# Mutating an antibody Fv against 4a-hydroxytetrahydrobiopterin dehydratase

The target is 4a-hydroxytetrahydrobiopterin dehydratase from Brumimicrobium: MNWSIENNRLERDFTFEDFNQALAFVNKLGEIAEDLDHHPTILLHSYKKVNIKLTTSEEGNIVTEMDHKMSKRIDEALKTI

The starting Fv, numbered sequentially along each chain: VH: QVQLVQSGAEVKKPGSSVKVSCKASGGTSDYFDVSWVRQAPGQGLEWMGWIVAYSGISNYAQKFQGRVIITADESSNTAYMELNSLKSEDTAVYYCAKDEEIPAPGGASGITAGYGIWGQGTMVTVSS VL: DIVLTQTPLSLPVSLGDQASISCRSSQSLLRSNGRSWLHWYLQKPGQSPKLLIYKASNRLSGVPDRFSGSGSGTDFTLKISRVEAEDLGVYFCSQILKNYPYTFGAGTKLELK

This is the structural model for those sequences.
Amino acid sequence: MNWSIENNRLERDFTFEDFNQALAFVNKLGEIAEDLDHHPTILLHSYKKVNIKLTTSEEGNIVTEMDHKMSKRIDEALKTI
Amino acid sequence: QVQLVQSGAEVKKPGSSVKVSCKASGGTSDYFDVSWVRQAPGQGLEWMGWIVAYSGISNYAQKFQGRVIITADESSNTAYMELNSLKSEDTAVYYCAKDEEIPAPGGASGITAGYGIWGQGTMVTVSS
Amino acid sequence: DIVLTQTPLSLPVSLGDQASISCRSSQSLLRSNGRSWLHWYLQKPGQSPKLLIYKASNRLSGVPDRFSGSGSGTDFTLKISRVEAEDLGVYFCSQILKNYPYTFGAGTKLELK
Repeated sequence: MNWSIENNRLERDFTFEDFNQALAFVNKLGEIAEDLDHHPTILLHSYKKVNIKLTTSEEGNIVTEMDHKMSKRIDEALKTI
Repeated sequence: QVQLVQSGAEVKKPGSSVKVSCKASGGTSDYFDVSWVRQAPGQGLEWMGWIVAYSGISNYAQKFQGRVIITADESSNTAYMELNSLKSEDTAVYYCAKDEEIPAPGGASGITAGYGIWGQGTMVTVSS
Repeated sequence: DIVLTQTPLSLPVSLGDQASISCRSSQSLLRSNGRSWLHWYLQKPGQSPKLLIYKASNRLSGVPDRFSGSGSGTDFTLKISRVEAEDLGVYFCSQILKNYPYTFGAGTKLELK
């Protein structure tokens, strides 16, 4: 499993080759988030690193089916970058 | 296309338990997840809960919390729904179901957000 | 819980008629992206439910074009332009992937007069 389960969240860290790749990935996340109407916490930091946290606040900050759908879409998008 | 095949019909006494299986087959990836929905005779559909196999994360409808246990075996792509302390009101067809992936613009997989793939159903009869 | 109220509960028709089925949600199903996550199913006797329309108006591949969905927010309609014998059965609306617990309408039985 590529995602860790911590504090009622799915979390994953990514490292890219450079800032432009990291930013392109963040833009792709934006497209996914709008399509699912489900928006992760996204932190672009350390030049080329991205941290993502997924939870469903409207269900009391737990990991739901929607968080799983998001993580799957993110994993698929990663294969195209 | 993914197919969901469920275990056979069961007749149970009140107070006992039932465990229904749901096996996924066909072209699916490593992200096996499934929901359970039941339908009493002549009645509407009732969502029971959901599970994802690789982590075992499950969510239950509050109505069934404490009586239902949903589990999954990633190696066999099989999910299980166990309902305990059966009552005559639990007589129903139990379905497993999952979202159907669809083509999306830009080549990424989309989802219907509705359950497009259903098992054949498992009749559970609770009678004294 | 989001309650989905369908009307009518029974809809007698003749083949070739237009049929119209309403689903009203107790809470808005409109999402921030402008879509409403309300789905329509047909269940024929002895069969599993079959998804017809997802996200209010999107017809699933293989579903005949005589089926159309419309509406947004709280009020939704499924229309069948010319009813055929294969269309008989019970129609359900549902909200899935909006709020737990996911819920279904009580159903509308489309049947011959």

All structures and binding effects here come from computed models of the complex, not from measurements.

Mutant 1. My guess from the predictions is that heavy-chain N59D with light-chain W37R greatly weakens binding. In the starting design, heavy-chain Asn59 in CDR-H2 hydrogen-bonds to the backbone of target Val63, and light-chain Trp37, a framework residue, rests against target Leu36 and Met66. The mutant has no reliable modelled pose. Both new charges may be poor fits, and the pair cannot show which matters more. The starting Fv remains the working design.

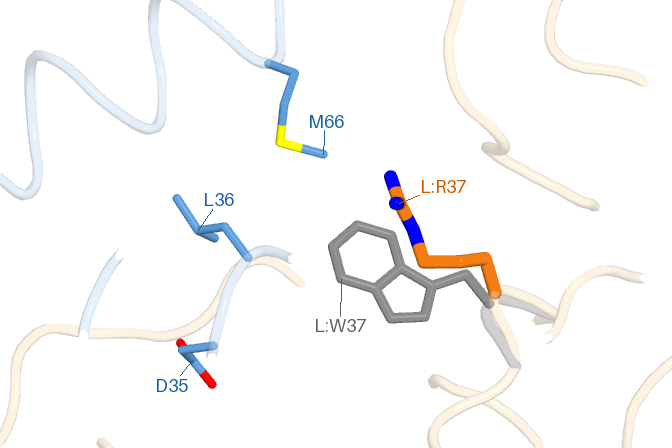
Light-chain W37R laid onto the earlier pose near target Asp35, Leu36 and Met66, with the old side chain gray, the new one orange and target residues blue. The close-ups each come from a single predicted structure, whose polar contacts are dashed; the text follows the consensus of the predictions, so the two can differ.

Mutant 2. After heavy-chain Y31H and light-chain R31H, predicted binding deteriorates sharply. Heavy-chain Tyr31 in CDR-H1 lies along target His68, Lys72 and Asp75, hydrogen-bonding to the last. Light-chain Arg31 in CDR-L1 forms a salt bridge with target Asp37. Histidine is shorter than either and usually neutral, so it may lack the reach and charge, though there is no trustworthy pose to check.

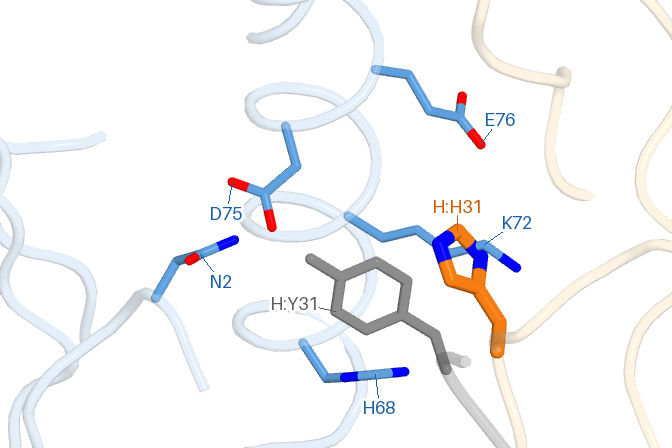
Heavy-chain Y31H laid onto the earlier pose, with target His68, Lys72 and Asp75.

Mutant 3. The affinity forecast for light-chain Y100D is a steep decline from the working design. This CDR-L3 tyrosine sits against target Glu59 and Thr64 and hydrogen-bonds to the backbone of Glu65. With aspartate, no convincing complex emerges. A likely reason is the missing ring, compounded by a negative charge beside two target glutamates.

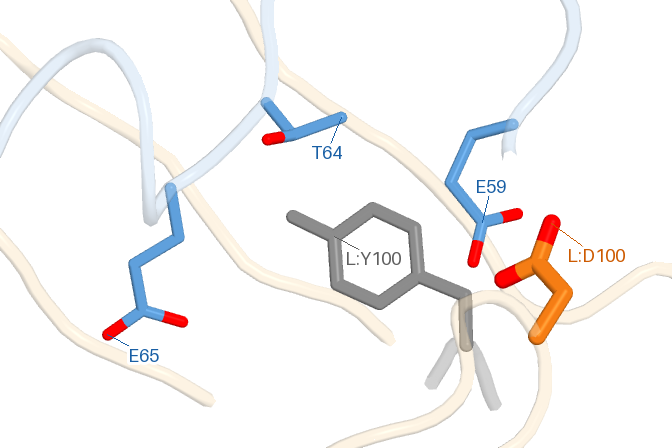
Light-chain Y100D laid onto the earlier pose, with target Glu59, Thr64 and Glu65.

Mutant 4. Should heavy-chain D33F and D99L be adopted, the target is expected to be held far more weakly. Both aspartates meet target Lys69: Asp33 in CDR-H1 through a salt bridge, and Asp99 in CDR-H3 through packing. The mutant's placement is uncertain, but two hydrophobic replacements would plausibly crowd the lysine while removing its counter-charge.

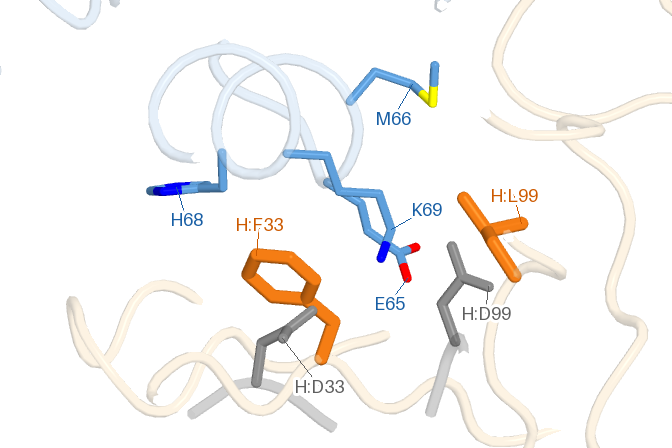
Heavy-chain D33F and D99L, with target Glu65, Met66, His68 and Lys69.

Mutant 5. Light-chain Y100Q seems to hurt predicted binding badly, and leaves no dependable pose. Glutamine is neutral and can hydrogen-bond, so charge repulsion alone cannot explain the losses at this position. Like aspartate, it lacks the broad aromatic ring that covers target Glu59 and Thr64, which may be what matters.

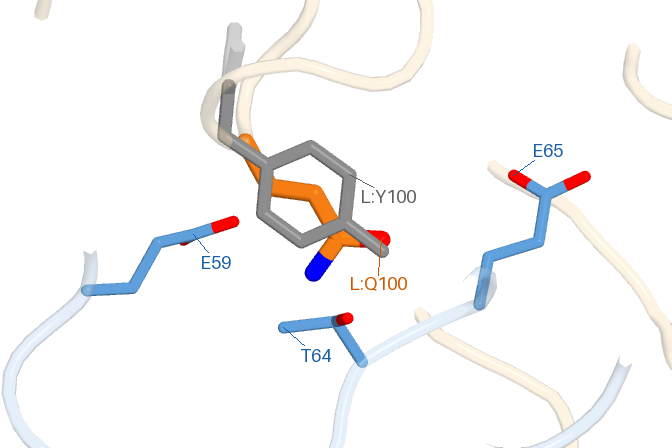
Light-chain Y100Q, with target Glu59, Thr64 and Glu65.

Mutant 6. My reading of the model is that heavy-chain I57A weakens binding. Ile57 in CDR-H2 fits against a hydrophobic patch formed by target Ile5 and Val63. Alanine touches target His68 instead, the pose shifts, and heavy-chain Tyr31 loses its hold on target His68 and Asp75. New salt bridges, from heavy-chain Asp99 to target Lys69 and heavy-chain Glu101 to target Arg73, apparently do not compensate.

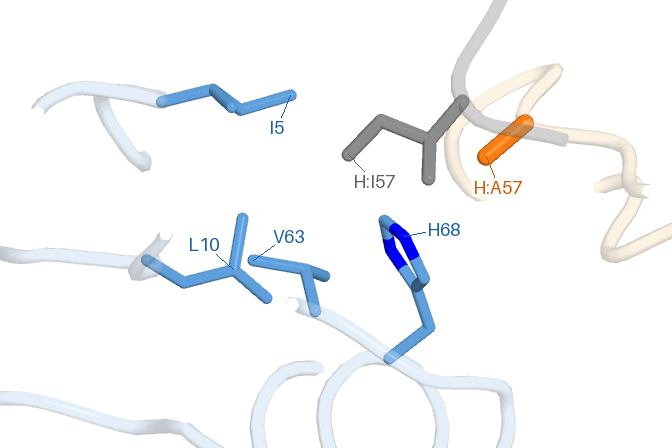
Heavy-chain I57A, with target Ile5, Leu10, Val63 and His68.

Mutant 7. With heavy-chain D33N and light-chain L97T, computed binding deteriorates severely. Asparagine keeps the shape of Asp33 and should ease its repulsion from target Glu65, but cannot form the salt bridge to Lys69. In CDR-L3, threonine offers less hydrophobic surface than Leu97, which leans on target Glu65 and Met66. Either change could be responsible, and the complex is too uncertain to inspect.

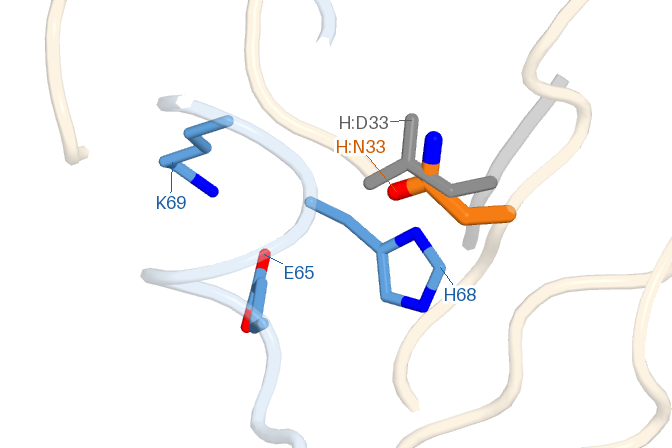
Heavy-chain D33N, with target Glu65, His68 and Lys69.

Mutant 8. The affinity forecast for heavy-chain V52T with A108I is an improvement over the working design. In CDR-H2, Thr52 keeps valine's branched shape and its packing against target His68 while adding a hydrogen bond to that residue. In CDR-H3, Ala108 only grazes target Arg73, whereas Ile108 reaches target Lys28, Ile32, Arg73 and Ala77. Heavy-chain Tyr54 also gains contacts with target Asn2 and Trp3, and heavy-chain Glu101 a salt bridge to target Arg73. Both the new bond and the fuller packing may contribute. The two mutations enter the working design.

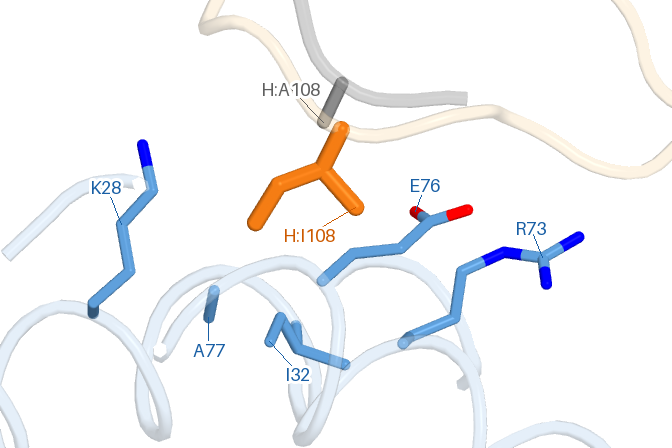
Heavy-chain A108I, with target Lys28, Ile32, Arg73, Glu76 and Ala77.

Mutant 9. Should heavy-chain Y54N be adopted, the target is predicted to be held more weakly. Tyr54 in CDR-H2 spans target Met1, Trp3 and His68, with hydrogen bonds to Asp75 and the backbone of Asn2. Asparagine keeps only the His68 contact, which suggests that reaching the target's N-terminus takes a large side chain.

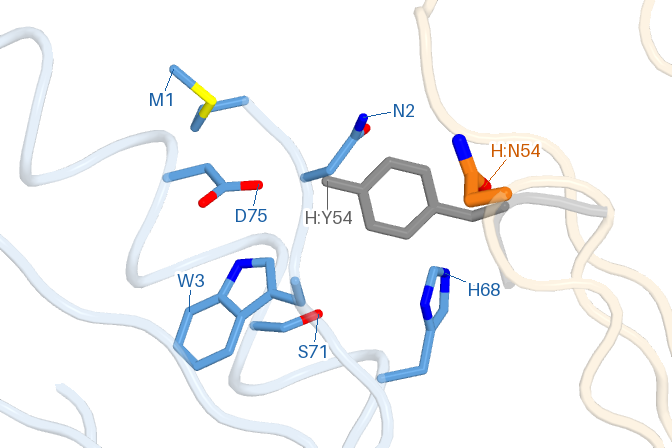
Heavy-chain Y54N, with target Met1, Asn2, Trp3, His68 and Asp75.

Mutant 10. Heavy-chain N59D on its own seems to hurt modelled binding greatly, and no credible pose results. Asparagine's amide can donate a hydrogen bond to the backbone of target Val63, while the similarly sized aspartate can only accept one and brings a charge. That may explain the loss. This mutation could account for the first mutant's result, so the effect of light-chain W37R remains unknown.

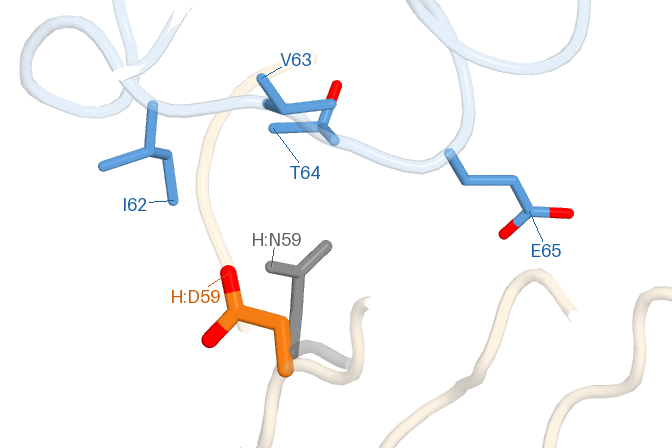
Heavy-chain N59D laid onto the earlier pose, with target Ile62, Val63, Thr64 and Glu65.

Mutant 11. I expect from the model that heavy-chain D33L with Y115I weakens binding substantially. The pair removes the groups behind two polar links: the Asp33 salt bridge to target Lys69, and a hydrogen bond from Tyr115 in CDR-H3 to target Glu65. The Fv cannot be placed reliably. Phenylalanine, asparagine and leucine at heavy-chain position 33 all accompany large losses, hinting that the charge matters, though each comes with a second mutation.

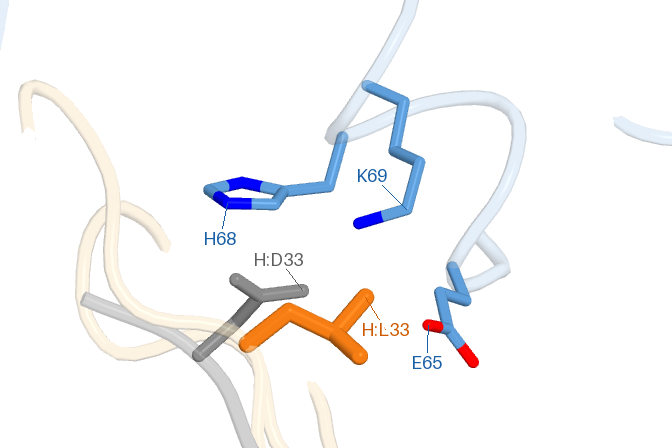
Heavy-chain D33L laid onto the earlier pose, with target Glu65, His68 and Lys69.

Mutant 12. After light-chain L97M, predicted binding improves. Methionine touches the same target residues as leucine (Glu65, Met66 and Lys69), and heavy-chain Ile108 loses its contact with target Ile32, so the contacts do not explain the gain. Perhaps the flexible, unbranched side chain settles more comfortably against the helix. Met97 joins the working design.

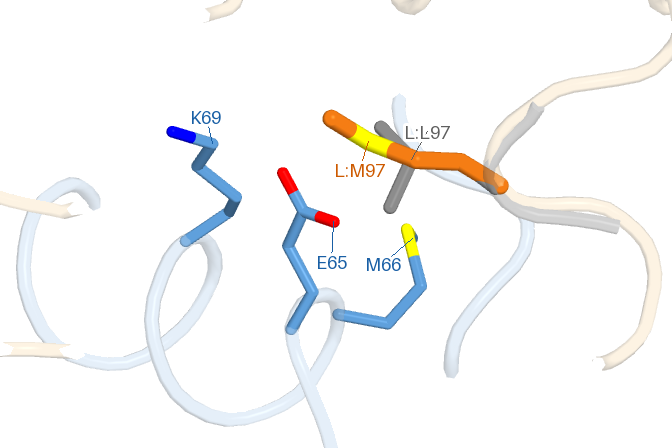
Light-chain L97M, with target Glu65, Met66 and Lys69.

Mutant 13. For heavy-chain Y54E with Y115H, computed affinity falls far below that of the working design. Glutamate puts a charge where Tyr54 lays its ring against target Met1, Trp3 and His68. Histidine may be too short to reproduce the hydrogen bond from Tyr115 to target Glu65. Without a dependable pose, both explanations are tentative.

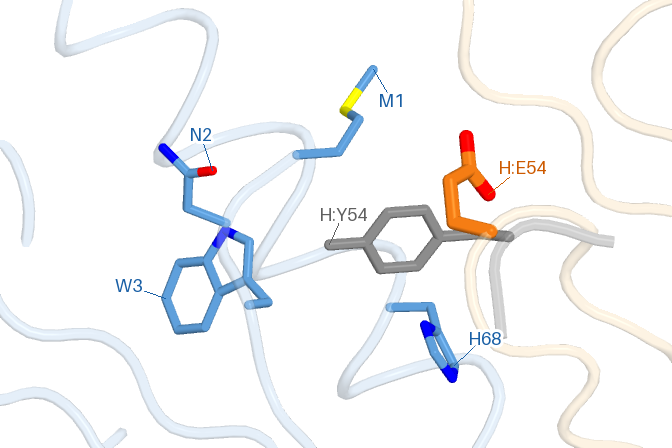
Heavy-chain Y54E, with target Met1, Asn2, Trp3 and His68.

Mutant 14. Should heavy-chain Y31N and E101A be adopted, the modelled grip on the target becomes much weaker. Asn31 still touches target Lys72 but gives up tyrosine's packing and hydrogen bonds with His68 and Asp75. In CDR-H3, Glu101 forms salt bridges with target Lys72 and Arg73, while alanine makes no consistent contact. Any relief from removing an acid near target Glu76 appears too small to offset these losses.

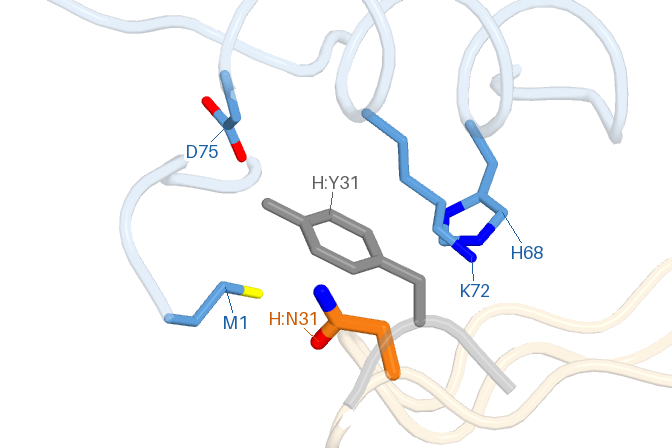
Heavy-chain Y31N, with target Met1, His68, Lys72 and Asp75.

Mutant 15. Heavy-chain Y31L with light-chain Y100N seems to do serious harm to predicted binding, with no clear docking arrangement. Leucine has no hydroxyl to offer target Asp75, and asparagine has no ring to lay over target Glu59 and Thr64. The effects cannot be separated, but the result fits the earlier losses involving these tyrosines.

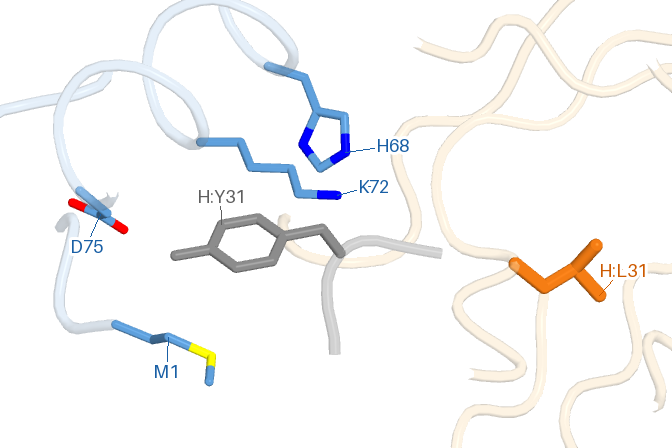
Heavy-chain Y31L laid onto the earlier pose, with target Met1, His68, Lys72 and Asp75.

Mutant 16. My guess from the computed complex is that heavy-chain I57A with S109N greatly weakens binding. Ala57 again trades target Ile5 and Val63 for His68, and heavy-chain Tyr31 again loses contacts. Ser109 in CDR-H3 hydrogen-bonds to target Arg73 and Glu76, whereas asparagine merely brushes target Asp35. I57A is already unfavorable alone in an earlier working design, and the bulkier Asn109 may add to the damage by displacing its loop.

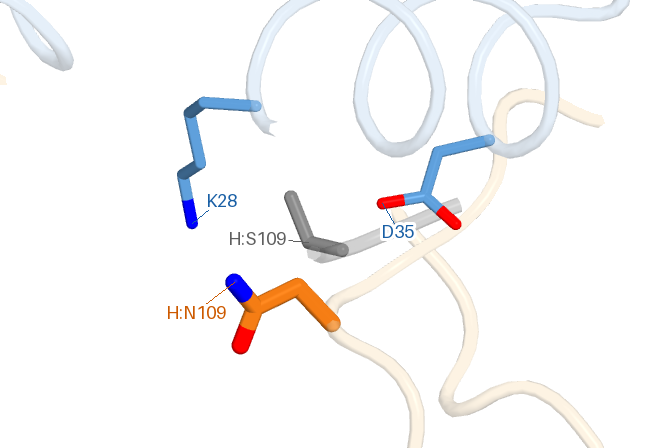
Heavy-chain S109N, with the old binder laid onto the new pose near target Lys28 and Asp35.

Mutant 17. After heavy-chain T52S, predicted binding deteriorates. Serine keeps both the hydrogen bond and the packing with target His68, but the neighbors rearrange: heavy-chain Ser55 and Ile57 gain contacts with that histidine, while heavy-chain Tyr31 and Asp33 lose theirs. Threonine's branched shape, shared with the original valine, may help seat the histidine against CDR-H1. Thr52 stays.

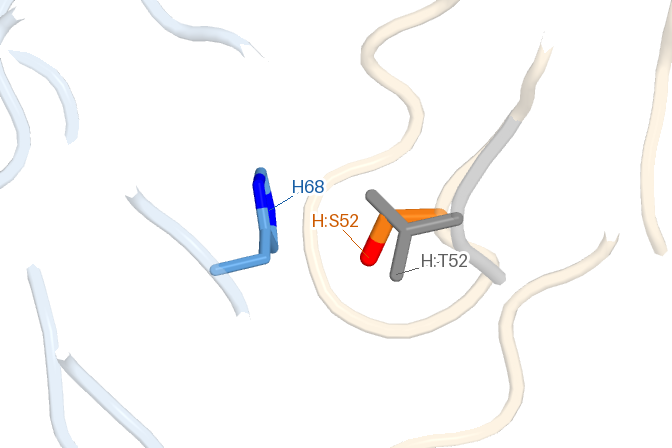
Heavy-chain T52S, with target His68.

The best design overall is mutant 12, which carries heavy-chain V52T and A108I plus light-chain L97M and is predicted to bind far better than the starting Fv.

Its sequence: VH: QVQLVQSGAEVKKPGSSVKVSCKASGGTSDYFDVSWVRQAPGQGLEWMGWITAYSGISNYAQKFQGRVIITADESSNTAYMELNSLKSEDTAVYYCAKDEEIPAPGGISGITAGYGIWGQGTMVTVSS VL: DIVLTQTPLSLPVSLGDQASISCRSSQSLLRSNGRSWLHWYLQKPGQSPKLLIYKASNRLSGVPDRFSGSGSGTDFTLKISRVEAEDLGVYFCSQIMKNYPYTFGAGTKLELK

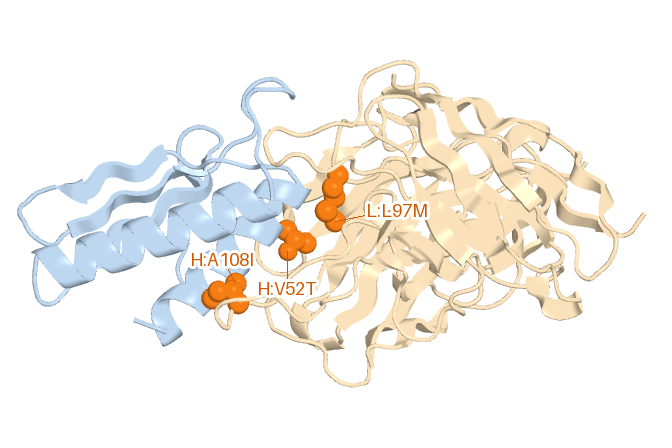
The whole final complex, with the target pale blue, the binder pale orange, and heavy-chain Thr52 and Ile108 and light-chain Met97 as orange spheres.

The predictions favor a binder that surrounds the target helix running from Glu65 to Ala77 and complements its charges. That means keeping acidic heavy-chain Asp33 and Asp99 by target Lys69, and heavy-chain Glu101 by target Lys72 and Arg73. Target Glu65 takes hydrogen bonds from heavy-chain Tyr115 and light-chain Tyr102. Off to the side, light-chain Arg31 and Arg35 pair with target Asp37 and Asp35. Support for these pairings comes from modelled contacts and, for some, double mutants.

Single mutations give firmer support for an aromatic ring at light-chain 100 and heavy-chain 54, a sizeable hydrophobe at heavy-chain 57, a neutral amide at heavy-chain 59, threonine over serine at heavy-chain 52, and methionine over leucine at light-chain 97. Paired mutations suggest also keeping heavy-chain Tyr31 for its ring and hydroxyl, Ile108 for its bulk and Ser109 for its hydrogen bonds.

The predictions disfavor shrinking the contact tyrosines, replacing polar partners with hydrophobes, and adding negative charge beside the target's Glu59 to Glu65 stretch. They favor modest changes that preserve the existing polar network while refining the fit around it.